User: The target is an antibiotic biosynthesis monooxygenase family protein from Desulfobacteraceae.

Target sequence: MPVKVVIKRKFKNPDIPKISQMLVQARTNAMHEQGYISSETLRGCENPNEIVVLSMWEEKKDWDNFKDCSTRRELEAVFAEMLEAPAEAVVYRMGMGAP

Starting antibody Fv, numbered sequentially along its heavy (H:) and light (L:) chains: VH: DVQLQESGPSLVKPSQTLSLTCSVTGDSITNILVSWIRKFPGNRLEYMGFVKYDGEGFYNPSLKSRISITRDTSKNQYYLDLNSVTTEDTATYYCANVYFDYWGQGTLVTVSA VL: DIVLTQSPATLSVTPGNSVSLSCRASQSVGLLVHWYQQKSHESPRLLIKYAKILMSGIPSRFSGSGSGTDFTLSINSVETEDFGMYFCQQVNNLHTTFGGGTKLEIK

Co-folded model of the target and the binder:
Amino acid sequence: MPVKVVIKRKFKNPDIPKISQMLVQARTNAMHEQGYISSETLRGCENPNEIVVLSMWEEKKDWDNFKDCSTRRELEAVFAEMLEAPAEAVVYRMGMGAP
Amino acid sequence: DVQLQESGPSLVKPSQTLSLTCSVTGDSITNILVSWIRKFPGNRLEYMGFVKYDGEGFYNPSLKSRISITRDTSKNQYYLDLNSVTTEDTATYYCANVYFDYWGQGTLVTVSA
Amino acid sequence: DIVLTQSPATLSVTPGNSVSLSCRASQSVGLLVHWYQQKSHESPRLLIKYAKILMSGIPSRFSGSGSGTDFTLSINSVETEDFGMYFCQQVNNLHTTFGGGTKLEIK
């Protein structure tokens, strides 16, 4: 059952080129993982320093494996220095089907 | 304790295809993506590319028309094919995981007539 | 391609002294630079990720700094096992590139 992961980040300063480079690297790391399908980057209309990444994975376990791997944690540590607060990540199942 | 080991010919003639194998032990390549990197005489390193789990390759644009990276999960191996080689392709060839935190020992390939 | 220029090409040093190795990118790569050591007849060894994150098992005399286009690898009190080649790598995108290397040798 595919899942969608919503990651919301609010950056201290709108250094768009640096933020974009970091998001590209995050996607590159995710692309190296089993079960990665796609991702999409959204920028807040009302608050442009809020960035949301929507990623899609074949199964929740694929995201769980990537979420906690050292490669992701290392890059998340670099993001953390740029953020007003810790990133918010929420996982959703696709559709309204039975569990 | 994942280990990578490159193997293949040490001498290839110009215009031929260079074919190398990266053997993986300690884990299944269903869990490990491998990149190929080469080091020229004079110590210049060049990233060559990798192949995704779905079989799509991402290759250095300078090599894209000549390079193919594939794998065989039943043998736990990745393969590099580089077509139409010239003496400029003489290098030590490495496989490494896509995060570059562990590498094979490297294999020297000389392209000479 | 993003070109990384390392300087100096060769750096001669007496053990115990400190050194700094330079890596410059042809365009901004933010913090997305890794550093490697390669000794003769060995594979590259990852020292530093993302400009300044020291890898587990790497001695604390190694450190990295910089952002944008200008990056530095520093070695405090060079030891004899530190001699060899040092490479930087940009990981700004899938088209990762390496610098030309700096050879650190005994003076």

All structures and binding outcomes here are computed, not measured.

My claim is that H:Tyr53Trp + L:Gly30Phe binds better than the starting design. Agree or disagree?

Reply: Agree, it is predicted to bind better and becomes the parent. In CDR-H2, tryptophan keeps the tyrosine's packing against target Glu33 and Gln34 and adds a hydrogen bond to the His32 backbone. In CDR-L1, phenylalanine gives up glycine's backbone hydrogen bond to target Gln21 but lies against Lys18, Met22 and Met82, a largely greasy surface suited to a ring. H:Phe58 loses contact with target Met31. Either edit could account for the gain.

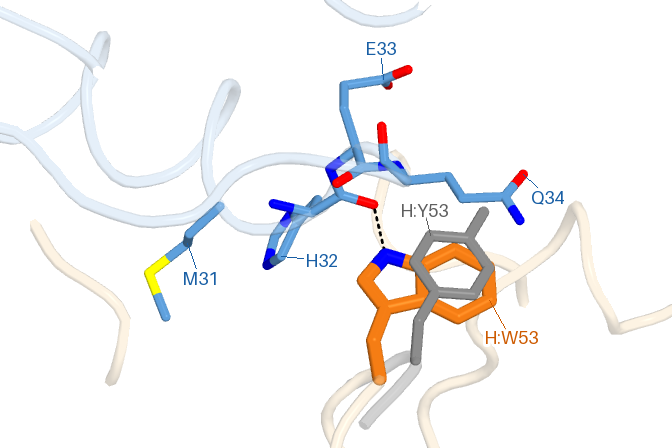
H:Tyr53Trp is shown with target Met31, His32, Glu33 and Gln34, the old side chain in gray, the new in orange and the target in blue. Dashes in these pictures mark polar contacts in a single prediction; the discussion ignores those that don't recur across predictions.

User: Does H:Tyr99Gln + L:Lys52Glu leave binding better or worse than the parent's?

Reply: Worse, in the prediction, and the antibody docks differently. H:Tyr99 in CDR-H3 rests against target Asn29, His32 and Thr71 and hydrogen-bonds to Glu33 and the Asn29 backbone. Glutamine meets only Thr28. Reversing the charge at L:52 in CDR-L2 trades a salt bridge to target Glu81 for contact with Pro17. Both losses may matter.

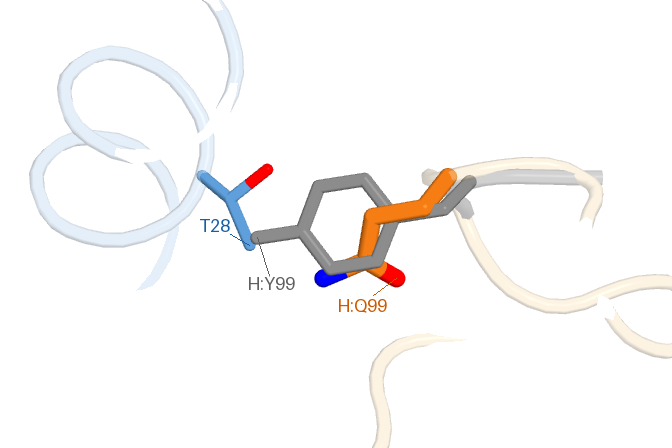
H:Tyr99Gln is shown with target Thr28, the parent overlaid on the mutant's pose.

User: Is H:Tyr99Gln + L:Val91Ile a gain-of-affinity mutant?

Reply: No, predicted affinity falls sharply. The tyrosine ring is removed again, while L:Val91 in CDR-L3, which only grazes target Gln25, grows larger. No reliable binding arrangement emerges, so the new contacts are unknown.

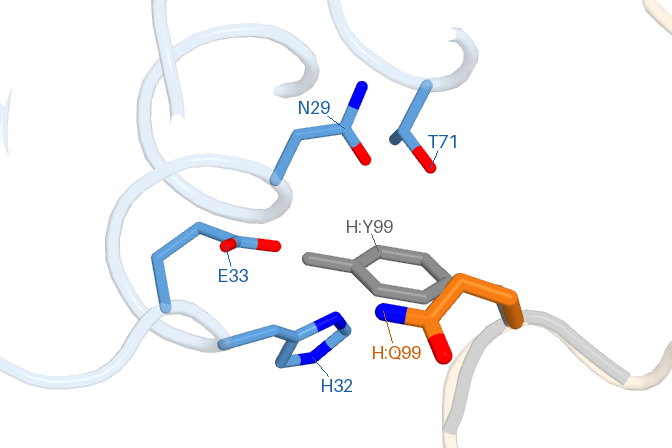
H:Tyr99Gln is shown with target Asn29, His32, Glu33 and Thr71.

User: Assess whether H:Tyr99Gln + L:Asn92Leu damages binding.

Reply: It does; modelled binding suffers. Glutamine merely brushes target His32, Glu33 and Thr71. In CDR-L3, leucine touches target Gln21 without asparagine's hydrogen bond, and L:Leu31 loses target Val78. The recurring losses suggest glutamine replaces the ring poorly, though it never appears alone.

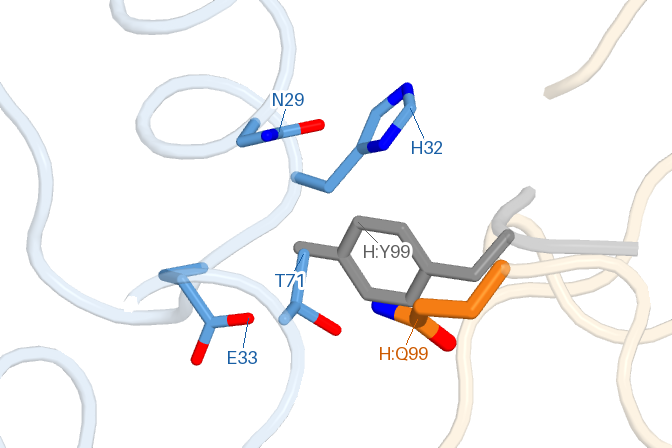
H:Tyr99Gln appears beside target Asn29, His32, Glu33 and Thr71.

User: L:Tyr50Phe: keep or toss, binding-wise?

Reply: Toss; predicted binding is far worse, with no dependable pose. This CDR-L2 tyrosine sits against target Gln25, Glu74, Leu75 and Val78 and hydrogen-bonds to Gln25 and Asn29. Phenylalanine lacks only the hydroxyl, which suggests those bonds are crucial.

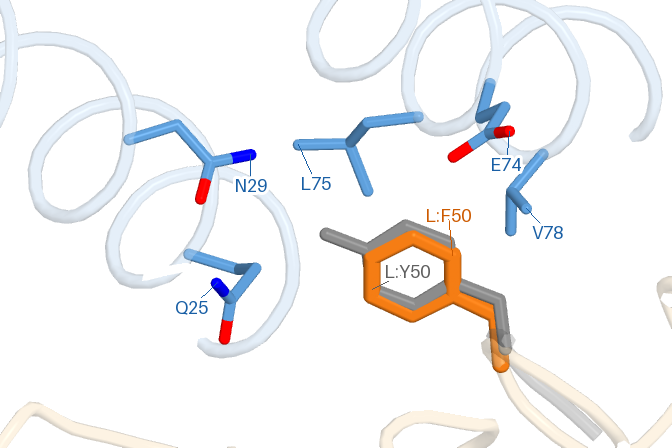
L:Tyr50Phe is shown with target Gln25, Asn29, Glu74, Leu75 and Val78.

User: Does L:Val29Ile + L:Leu94Ser make this a better binder?

Reply: No, it is predicted to be about the same, so the parent stays. Either residue at L:29 in CDR-L1 just skims target Gln21. In CDR-L3, serine loses leucine's packing against target Thr28 and Met31, which appears dispensable here.

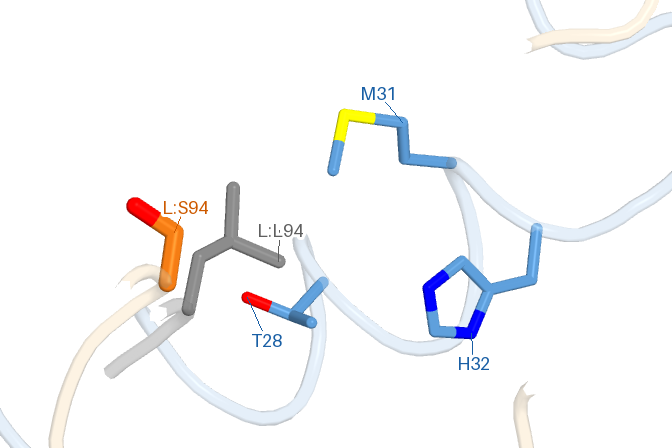
L:Leu94Ser is shown with target Thr28, Met31 and His32.

User: I claim H:Tyr99Arg + L:Lys49Glu beats the parent. Do you agree?

Reply: I disagree; it is predicted to bind far worse, and its placement is uncertain. Besides removing the H:99 ring, it replaces a framework lysine that forms a salt bridge with target Glu74. A glutamate there would plausibly repel that acid, though the edits' effects aren't separated.

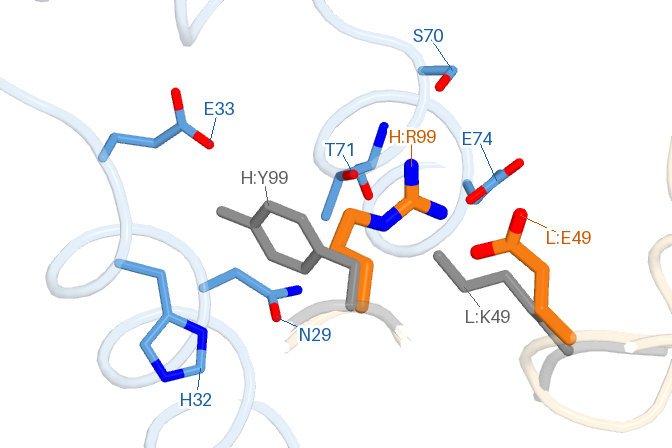
H:Tyr99Arg + L:Lys49Glu is overlaid on the parent's pose, with target Asn29, His32, Glu33, Ser70, Thr71 and Glu74.

User: Tell me whether L:Leu31Gly leaves binding better or worse.

Reply: Far worse, by prediction, with no trustworthy pose. This CDR-L1 leucine packs against target Val78. Glycine removes the side chain and makes the backbone more flexible, so it may also unsettle the loop.

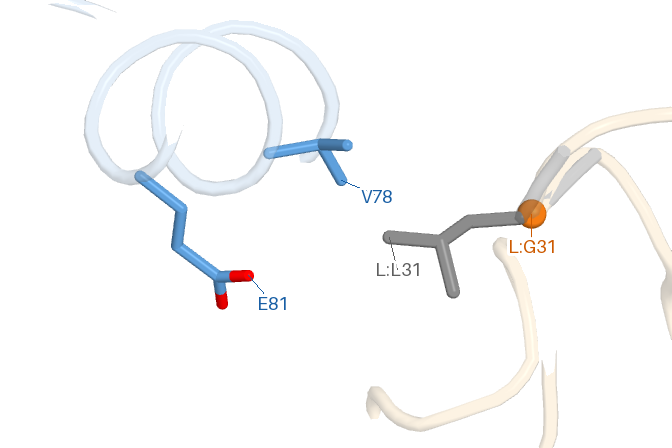
L:Leu31Gly is shown with target Val78 and Glu81.

User: Does H:Tyr99Arg + L:Leu94Glu gain affinity?

Reply: No, predicted affinity is about unchanged, and the parent stands. Arginine replaces the tyrosine's contacts with a salt bridge to target Glu33. Glutamate leaves target Thr28 and Met31 and scarcely reaches Arg27. Elsewhere, H:Thr30 gains a backbone hydrogen bond to target Gln34, H:Phe58 regains Met31 and L:Phe30 reaches Val78, while L:Leu32 loses Gln25 and L:Asn92 its bond to Gln21. Arginine can thus be tolerated, which points toward L:Lys49Glu in the earlier loss.

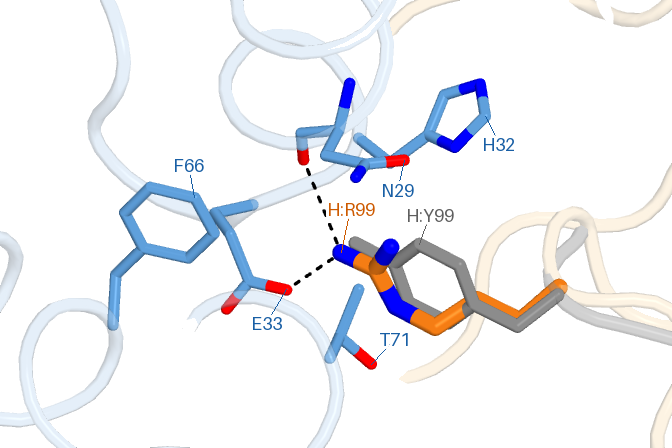
H:Tyr99Arg is shown with target Asn29, His32, Glu33, Phe66 and Thr71.

User: Assess whether L:Asn92Ser harms binding.

Reply: It doesn't; predicted binding improves greatly, making this the parent. Serine packs against target Gln21 without asparagine's hydrogen bond. H:Thr30 gains a backbone hydrogen bond to target Gln34, L:Leu32 shifts from Gln25 to Met22, and L:Leu94 leaves Met31 and gains Val24. The smaller side chain may let the antibody settle better, though the local contact doesn't explain so large a gain.

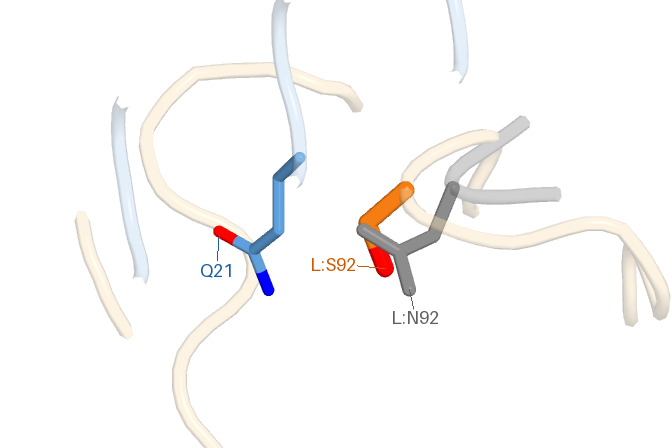
L:Asn92Ser is shown with target Gln21.

User: Would you keep or toss L:Tyr50Asn?

Reply: Toss; binding is expected to worsen sharply, and no convincing pose is found. Asparagine can form hydrogen bonds, but is probably too short to reach target Gln25 and Asn29 while covering Leu75 and Val78.

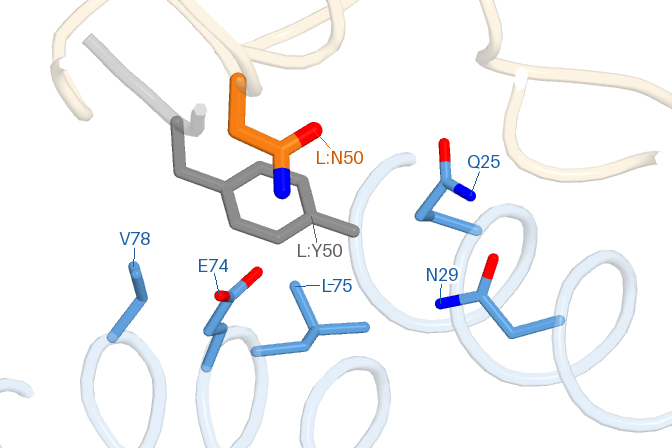
L:Tyr50Asn is shown with target Gln25, Asn29, Glu74, Leu75 and Val78.

User: Does H:Tyr99His + L:Leu94Met make a better binder?

Reply: Yes, in the prediction it does, and both edits carry forward. Histidine keeps a ring against target His32 and Thr71, though it loses the Asn29 contact and tyrosine's hydrogen bonds. Methionine touches target Val24 as leucine does. These contacts don't explain the gain or show which edit supplies it.

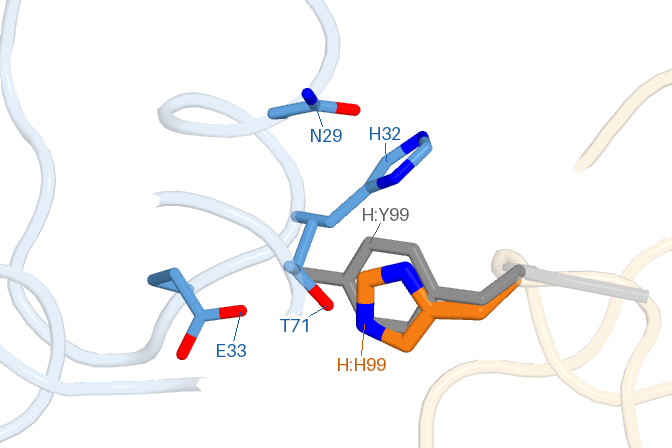
H:Tyr99His is shown with target Asn29, His32, Glu33 and Thr71.

User: Claim: L:Leu31Ile + L:Lys49Asn binds better than the parent. Agree or disagree?

Reply: Disagree; it is computed to bind far worse. Isoleucine retains the contact with target Val78. Asparagine reduces the Glu74 salt bridge to a hydrogen bond, and L:Ile53 also loses that target residue. The missing charge is the likelier cause, though isoleucine may contribute.

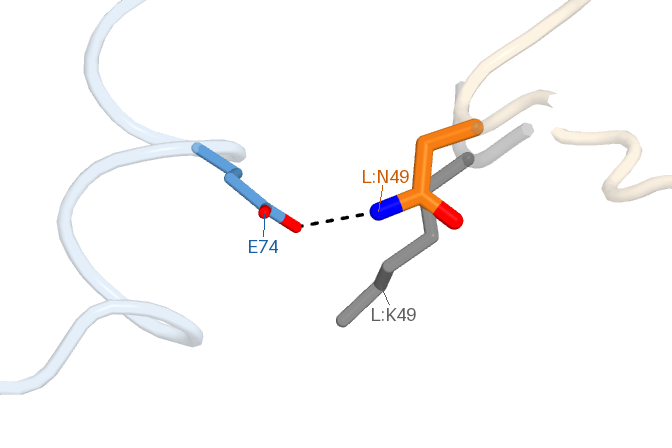
L:Lys49Asn is shown with target Glu74.

User: Is binding better or worse with L:Tyr50Trp?

Reply: Far worse, as modelled. Tryptophan still covers target Gln25, Glu74, Leu75 and Val78, but the hydrogen bonds to Gln25 and Asn29 vanish. Its bulk may also displace its neighbours: L:Lys49 and L:Ile53 stop packing against target Glu74, and L:Lys52 loses its Glu81 salt bridge.

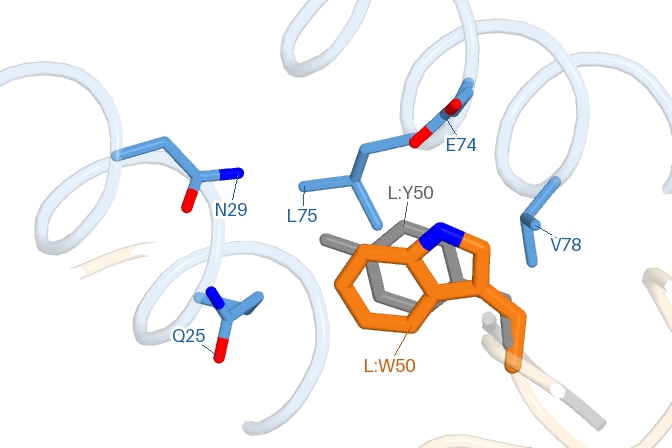
L:Tyr50Trp is shown with target Gln25, Asn29, Glu74, Leu75 and Val78.

User: Is H:Val98Gly + L:Leu31Val a gain-of-affinity mutant?

Reply: Yes, predicted affinity improves, and it becomes the parent. Both residues shrink, leaving only faint contact with target His32 at H:98 in CDR-H3 and with Val78 at L:31. H:Trp53 loses its hydrogen bond to the His32 backbone, but H:His99 gains packing against target Asn29 and a hydrogen bond to Glu33. Glycine may give the adjacent histidine room to settle, although neither edit is isolated.

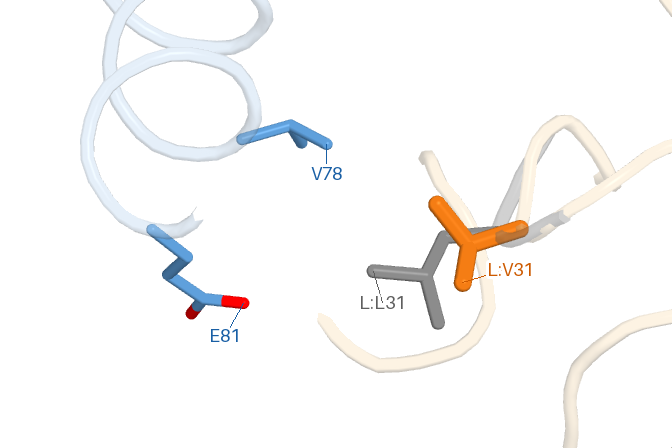
L:Leu31Val is shown with target Val78 and Glu81.

User: Which design is best overall?

Reply: That last mutant, which is predicted to bind far better than the start, with a confidently modelled interface. It carries H:Tyr53Trp + H:Val98Gly + H:Tyr99His + L:Gly30Phe + L:Leu31Val + L:Asn92Ser + L:Leu94Met.

Its sequence is: VH: DVQLQESGPSLVKPSQTLSLTCSVTGDSITNILVSWIRKFPGNRLEYMGFVKWDGEGFYNPSLKSRISITRDTSKNQYYLDLNSVTTEDTATYYCANGHFDYWGQGTLVTVSA VL: DIVLTQSPATLSVTPGNSVSLSCRASQSVFVLVHWYQQKSHESPRLLIKYAKILMSGIPSRFSGSGSGTDFTLSINSVETEDFGMYFCQQVSNMHTTFGGGTKLEIK

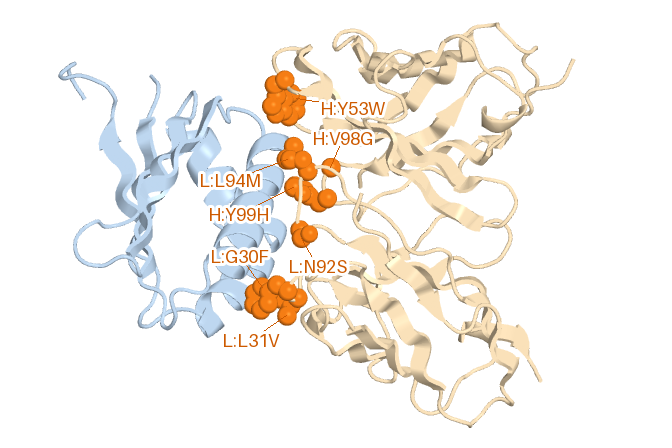
The whole final complex is shown with the target pale blue, the binder pale orange and side chains that differ from the start as orange spheres.

User: What does this target want from a binder?

Reply: The predictions most clearly favor tyrosine at L:50, with a ring against target Leu75 and Val78 and hydrogen bonds to Gln25 and Asn29. Beside it, they favor lysines at L:49 and L:52 facing target Glu74 and Glu81. At L:92, against target Gln21, small serine gives a large predicted gain on its own.

From paired edits, they more tentatively favor histidine at H:99 between target Asn29, His32, Glu33 and Thr71, with glycine before it. The same goes for tryptophan at H:53 by target Gln34, phenylalanine at L:30 on Lys18, Met22 and Met82, and valine at L:31. L:94 looks tolerant, with methionine ending up against target Thr28 and Met31.

They disfavor phenylalanine, asparagine or tryptophan at L:50 and glycine at L:31. They also count against glutamine at H:99 and removing either lysine's charge, though those edits always come with a partner.